The binder covered a patch formed mostly by loops on a blue (type 1) copper domain-containing protein from unclassified Gemmatimonadota. On this surface a phenylalanine, an isoleucine and a histidine lay near several acidic side chains.

Target sequence: MPVTVIDSMHVIVAMRDFAFHPDSIAVPPGGTVTWVNCEDVGVEPHTTTSDTTGIWDSSDLSPGARFSHRFPAVGVFPYHCTPHRSIGMVGKVVVR

Starting sequence of the 68-residue minibinder: NLIDRVDSMNRAEQEQMADVLEAAAGGDESFAVPLKTLRTLLDNGYAEASGRRKIRRLIKNLIRALLQ

Co-folded model of the target and the binder:
Amino acid sequence: MPVTVIDSMHVIVAMRDFAFHPDSIAVPPGGTVTWVNCEDVGVEPHTTTSDTTGIWDSSDLSPGARFSHRFPAVGVFPYHCTPHRSIGMVGKVVVR
Amino acid sequence: NLIDRVDSMNRAEQEQMADVLEAAAGGDESFAVPLKTLRTLLDNGYAEASGRRKIRRLIKNLIRALLQ
Repeated sequence: MPVTVIDSMHVIVAMRDFAFHPDSIAVPPGGTVTWVNCEDVGVEPHTTTSDTTGIWDSSDLSPGARFSHRFPAVGVFPYHCTPHRSIGMVGKVVVR
Repeated sequence: NLIDRVDSMNRAEQEQMADVLEAAAGGDESFAVPLKTLRTLLDNGYAEASGRRKIRRLIKNLIRALLQ
């Protein structure tokens, strides 16, 4: 699934081939990011999980599933896919 | 380098690479899921182009994490 931006306040990130697409994005304060698992059948689920505990954690997202998080405050928010962190499935959201 | 050669590996070479990557991980549980996924794709995903693409990407990612 290609990268999709609905408008400046809502960005779509695809999870596919053990990576986030794109793996670095920016939204203004109050913006929302939606992650979509775009993997084909036969692949383990993915997560989008903030590196800092407690900010967000989608839990397992099967292919086709999605998760959204609104970012009210400026900052840099690194995150990962928990089962695939070891192989570099990481990203970041820059809120500015 | 080794990552550059991944796209030319046939299935038998990919199976041998999986053996090498499993040995390199040495039972480290943080690699258990991606190693299991690699074997599942080699066993069940090889008929589809998307499955073969995922195998190549997963092998590259594992090489970067374990061998580079």

Helices 3 and 4 of the binder faced the target. Below, target residues are always labelled as such, and all other residues belong to the binder. Every structure and every effect on binding came from computational prediction, and none was measured. Each trial was made on the running best, initially the starting design, and compared with it.

## Trial 1: position 65

The replacement was A to Q at position 65 in helix 4, where the alanine had only grazed target S86 and I87. The variant was far inferior by the score. It could not be placed reliably on the target, perhaps because this edge of the interface had little room for a longer side chain.

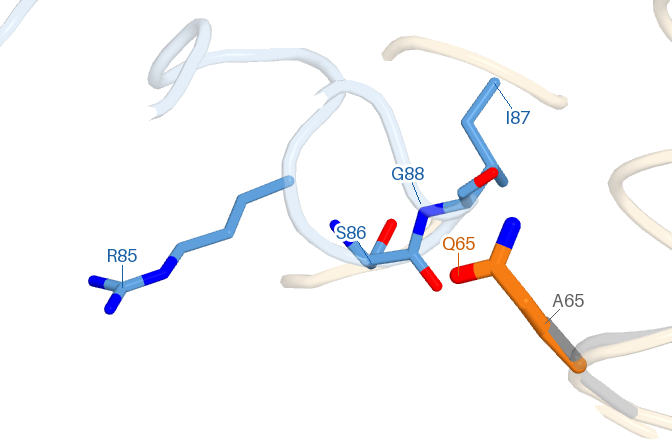
A to Q at position 65, overlaid on the earlier pose near target S86 and I87, with the old side chain gray, the new one orange and target residues blue. Only one of the repeated predictions is pictured each time, with dashes for its possible hydrogen bonds; the text goes by what most predictions agree on, which may be fewer bonds.

## Trial 2: positions 34 and 65

P to Q at position 34 in helix 3 was combined with A to V at position 65. P34 had rested against target H84 and I87, while A65 had skimmed target S86 and I87. The modelled interface deteriorated sharply, and no dependable binding arrangement emerged. Loss of the compact proline contact was a plausible cause, although the bulkier valine may also have contributed.

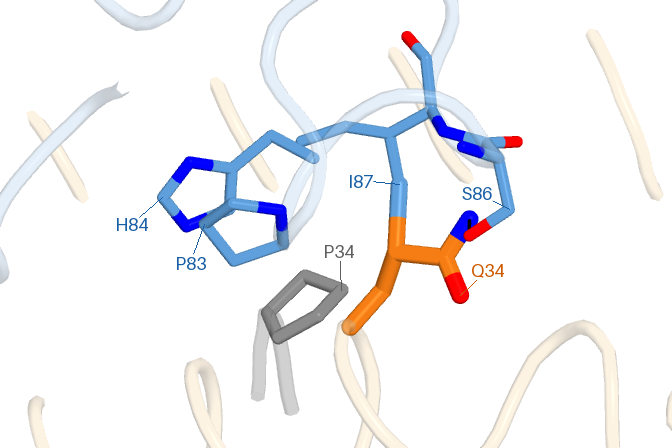
P to Q at position 34, beside target P83, H84, S86 and I87.

## Trial 3: positions 30 and 62

This trial paired S to T at position 30 in helix 3 with L to R at position 62 in helix 4. S30 had made a backbone hydrogen bond to target S86, and L62 had lain against target I87. The pair was computed to be highly unfavorable, leaving the binder's placement uncertain. Threonine could offer the same backbone bond, so the charge introduced beside a nonpolar isoleucine seemed the likelier problem.

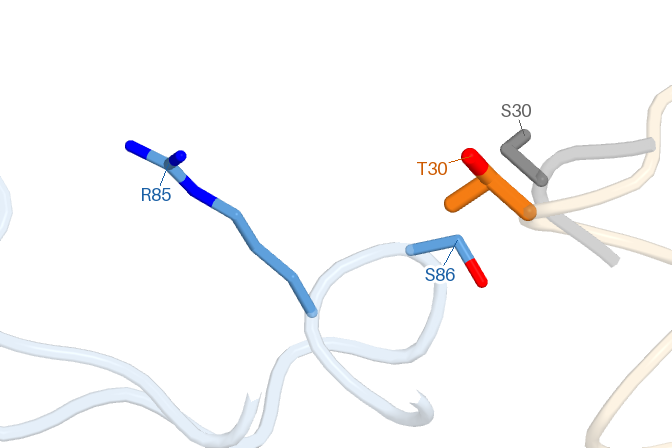
S to T at position 30, superimposed on the earlier pose near target R85 and S86.

## Trial 4: positions 34 and 54

The replacements were P to Y at position 34, which had contacted target H84 and I87, and K to V at position 54 in helix 4. K54 had formed salt bridges with target D17 and E39 and leaned on target F18 and V43. Together they were predicted to destabilize the complex severely. No trustworthy contacts could be assigned, but valine could not supply the lysine's charge, and tyrosine may have been too large for the proline's site.

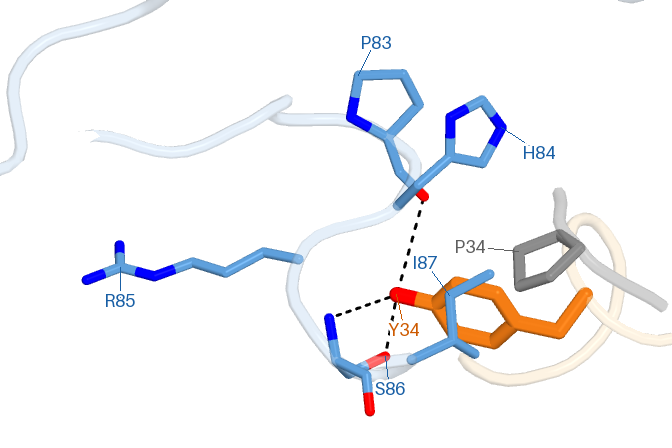
P to Y at position 34, with target residues P83 through I87.

## Trial 5: positions 31 and 54

F to N at position 31 in helix 3 accompanied K to N at position 54. F31 had covered target S86 and I87, and K54 had paired with target D17 and E39. By the score, the result was greatly inferior, and its docking was unresolved. Removing the aromatic ring, the positive charge or both could have accounted for this.

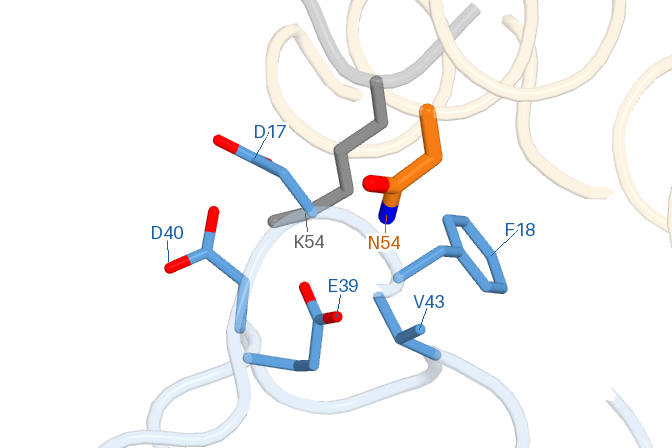
K to N at position 54, among target D17, F18, E39, D40 and V43.

## Trial 6: position 58

L to K at position 58 altered a helix 4 residue that had sat against target F18. The replacement was computed to be strongly unfavorable. No reliable complex was obtained, probably because a charged amine was a poor substitute for leucine in a nonpolar contact.

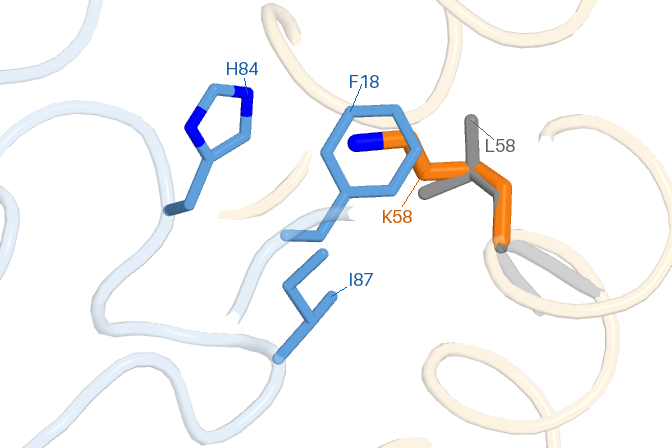
L to K at position 58, laid over the earlier pose beside target F18, H84 and I87.

## Trial 7: positions 40 and 61

T to F at position 40 in helix 3 was tested with N to Q at position 61 in helix 4. T40 had lacked any persistent target contact, whereas N61 had touched target I87. The modelled interface deteriorated greatly. F40 brushed target G42, Q61 kept the contact with target I87 and hydrogen-bonded to the backbone of target F18, and T37 gained a hydrogen bond to target E44. These added contacts did not explain the outcome.

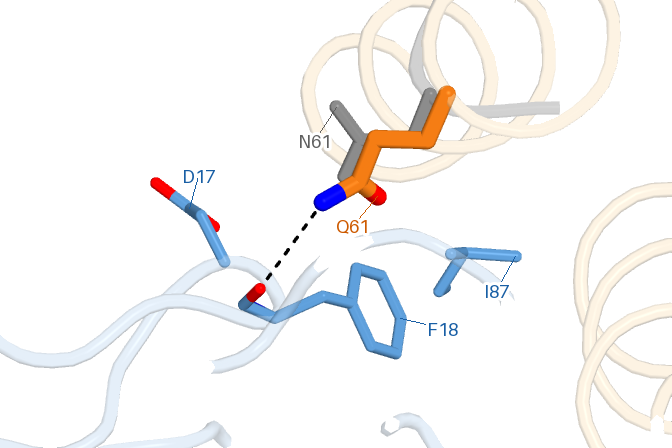
N to Q at position 61, near target D17, F18 and I87.

## Trial 8: positions 57 and 61

Helix 4 received R to K at position 57 and N to L at position 61. R57 had lain against target D17 in a salt bridge, and N61 had met target I87. The variant was superior by the score and became the running best, carrying both replacements forward. K57 hydrogen-bonded to the backbone of target D17, while L61 spanned target F18 and I87. Leucine probably suited these nonpolar neighbors better than asparagine had, but neither replacement was tested alone.

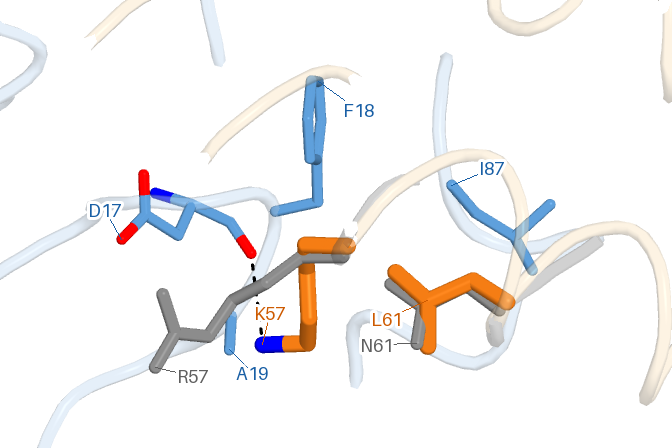
N to L at position 61 and R to K at position 57, with target D17, F18, A19 and I87.

## Trial 9: position 65

A to T at position 65 changed a residue that now only brushed target S86. This was predicted to destabilize the complex. T65 reached target I87 and T37 met target V43, but P34 lost its contact with target H84. R53 also lost a salt bridge to target D40, along with its proximity to the like-charged target R16. The branched side chain may have nudged the binder out of register, consistent with a preference for a small residue here.

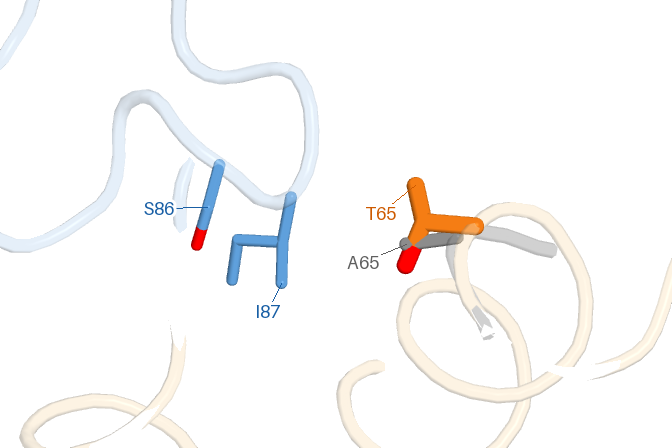
A to T at position 65, next to target S86 and I87.

## Trial 10: position 41

The replacement was L to M at position 41 in helix 3, where leucine had made glancing contact with target F18 and V41. The modelled interface deteriorated. M41 grazed only target F18, suggesting that the flexible, unbranched methionine filled this space less well, although the contact difference was small.

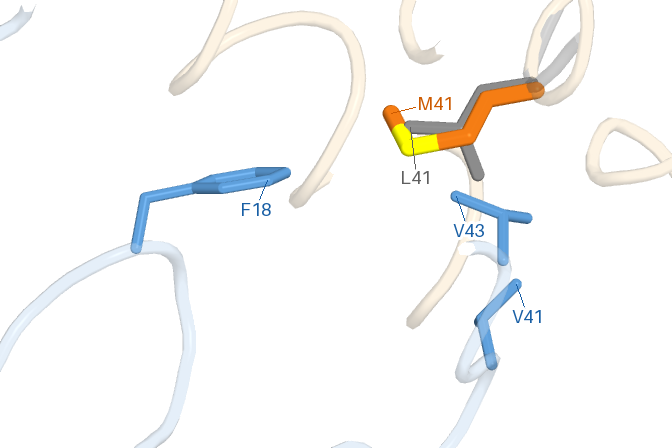
L to M at position 41, facing target F18, V41 and V43.

## Trial 11: position 37

T to D at position 37 in helix 3 replaced a threonine that had touched target F18 and E44 and hydrogen-bonded to the latter. The change was computed to be favorable and joined K57 and L61 in the running best. D37 nestled against target F18, V43 and E44, with hydrogen bonds to target H84 and the backbone of target E44. Nearby, V33 gained contact with target H84 and K36 formed a salt bridge with target E44, although L61 lost contact with target F18. The carboxylate's hydrogen bonds apparently outweighed repulsion from target E44, which K36 may have helped offset.

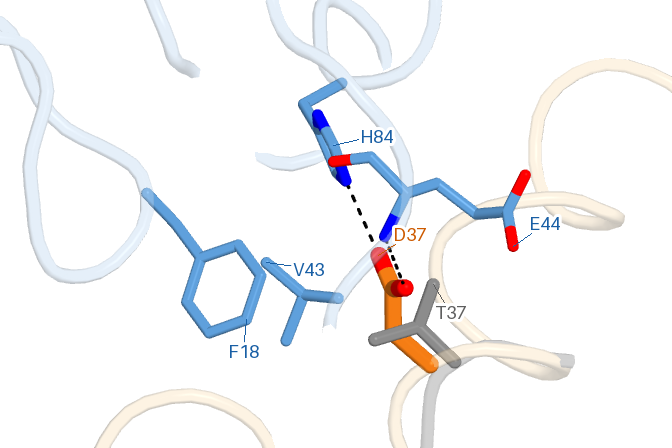
T to D at position 37, among target F18, V43, E44 and H84.

## Trial 12: positions 30 and 31

S to T at position 30 was paired with F to T at position 31. S30 had provided the backbone hydrogen bond to target S86, and F31 had covered target S86 and I87. The score placed this variant as far inferior. T30 preserved the bond, but T31 merely skimmed target S86 and no longer reached target I87, pointing to the missing ring as the likelier cause.

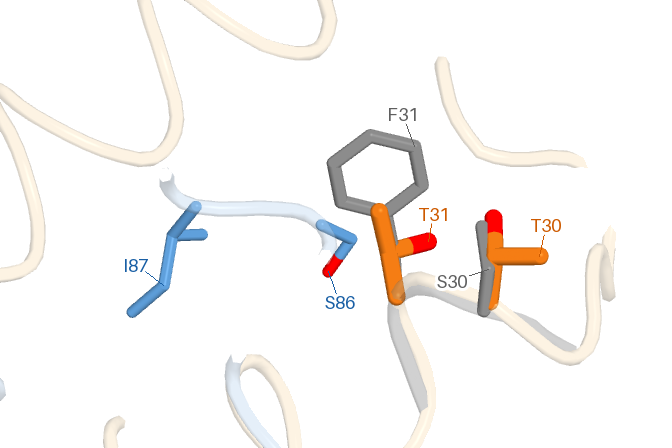
S to T at position 30 and F to T at position 31, beside target S86 and I87.

## Trial 13: positions 50 and 58

This trial combined S to N at position 50 with L to W at position 58, both in helix 4. S50 had lightly touched target D40 and V41, and L58 had abutted target F18. A large destabilization was predicted, with no well-defined binding mode. Tryptophan may have overfilled the leucine's space, though its effect was not isolated.

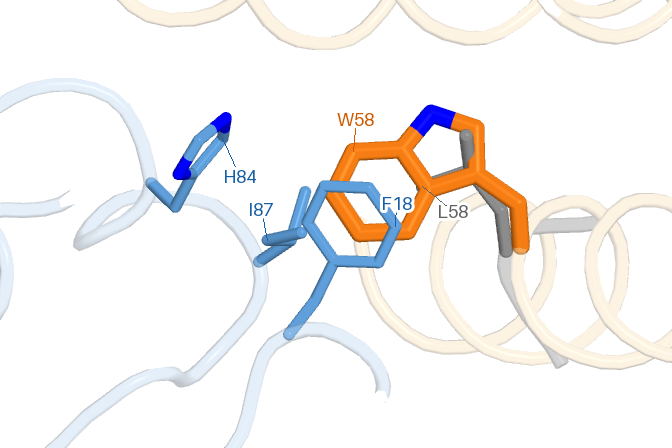
L to W at position 58, near target F18, H84 and I87.

## Trial 14: positions 41 and 58

The replacements were L to I at position 41 and L to F at position 58. Both leucines had contacted target F18, and L41 had also reached target V41 and V43. The modelled interface deteriorated substantially. Binder I41 retained only target F18, F58 touched target F18 and I87, and K54 gained contact with target F18. Meanwhile, V33 lost its packing against target E44 and H84, as did K36 against target E44. Although still hydrophobic, the new shapes may have eased helix 3 away from the target.

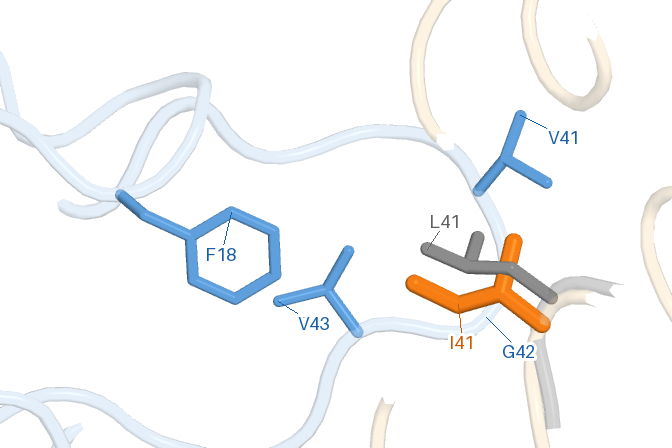
L to I at position 41, with target F18, V41, G42 and V43.

## Trial 15: positions 33 and 50

V to E at position 33 in helix 3 came with S to N at position 50. V33 had fitted against target E44, P83 and H84, while S50 had skirted target D40 and V41. The combination was computed to be very unfavorable. N50 contacted and hydrogen-bonded to target D40, but E33 kept only target P83. D37 lost its packing with target F18 and V43, and L41 with target V41. Another negative charge near target E44 plausibly disturbed helix 3.

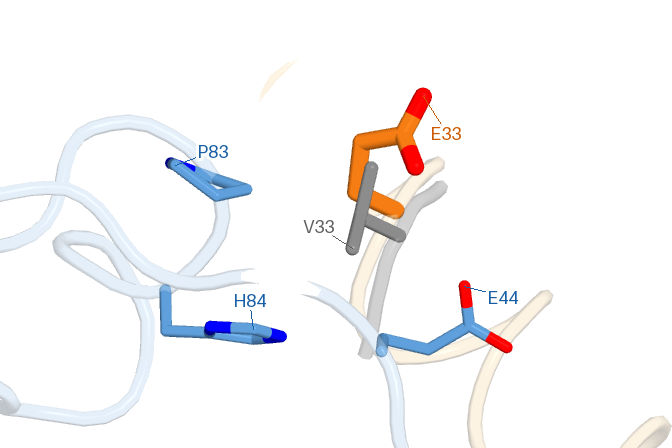
V to E at position 33, beside target E44, P83 and H84.

## Trial 16: position 30

S to R at position 30 changed the residue that had made a backbone hydrogen bond to target S86. The variant was about equivalent by the score, and the running best kept its serine. R30 made the same bond, presumably because it depended little on the side chain.

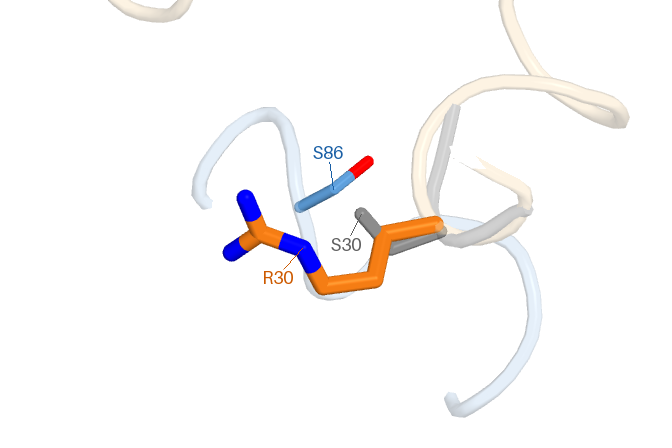
S to R at position 30, next to target S86.

## Trial 17: positions 34 and 57

P to D at position 34 was combined with K to R at position 57. P34 had rested against target H84 and I87, and K57 had lain along target D17, hydrogen-bonded to its backbone. The pair was predicted to destabilize the complex greatly, and the binder's position became uncertain. Since arginine had been accommodated in the starting design, suspicion fell mainly on the aspartate, a charged group beside target I87.

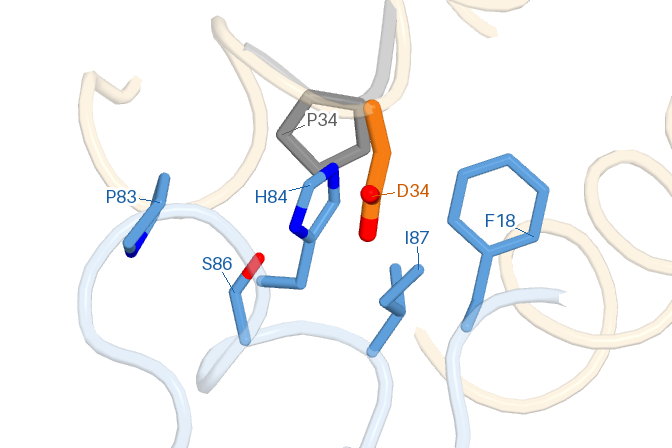
P to D at position 34, overlaid on the earlier pose near target F18, P83, H84, S86 and I87.

## Final design and target preferences

The best design overall came from trial 11 and carried T to D at position 37, R to K at position 57 and N to L at position 61. It was far superior to the starting design by the score, and its interface was predicted with confidence.

Final sequence: NLIDRVDSMNRAEQEQMADVLEAAAGGDESFAVPLKDLRTLLDNGYAEASGRRKIRKLIKLLIRALLQ

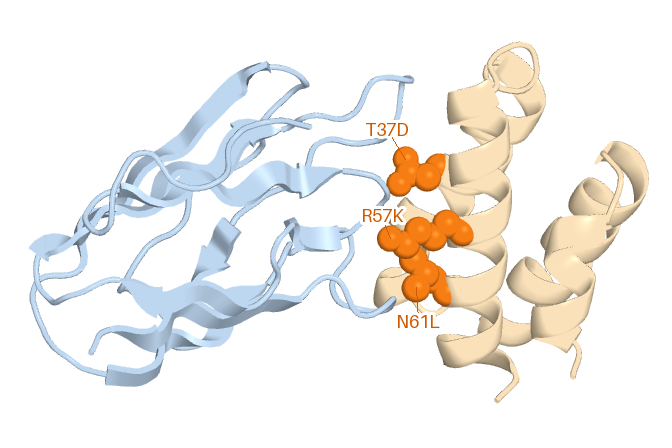
The whole final complex, with the target pale blue, the binder pale orange and side chains that differ from the start shown as orange spheres.

The predictions favored closely fitted nonpolar side chains over the target's hydrophobic residues: L41 and L58 at target F18, F31, L61 and L62 at target I87, and the compact V33 and P34 at target H84. They also favored an aspartate at position 37 that could hydrogen-bond to target H84 and the backbone of target E44. Positive side chains complemented the acidic loops, with K36 at target E44, R53 and K57 at target D17, and K54 at target D17, E39 and D40. Position 30 tolerated arginine, whereas position 65 fared best as alanine.

The predictions disfavored lysine at position 58, methionine at position 41 and larger residues at position 65. Less certainly, since the evidence came from paired replacements, they argued against aromatic bulk at position 58, charge at position 33 or 62, and the loss of F31, P34 or K54.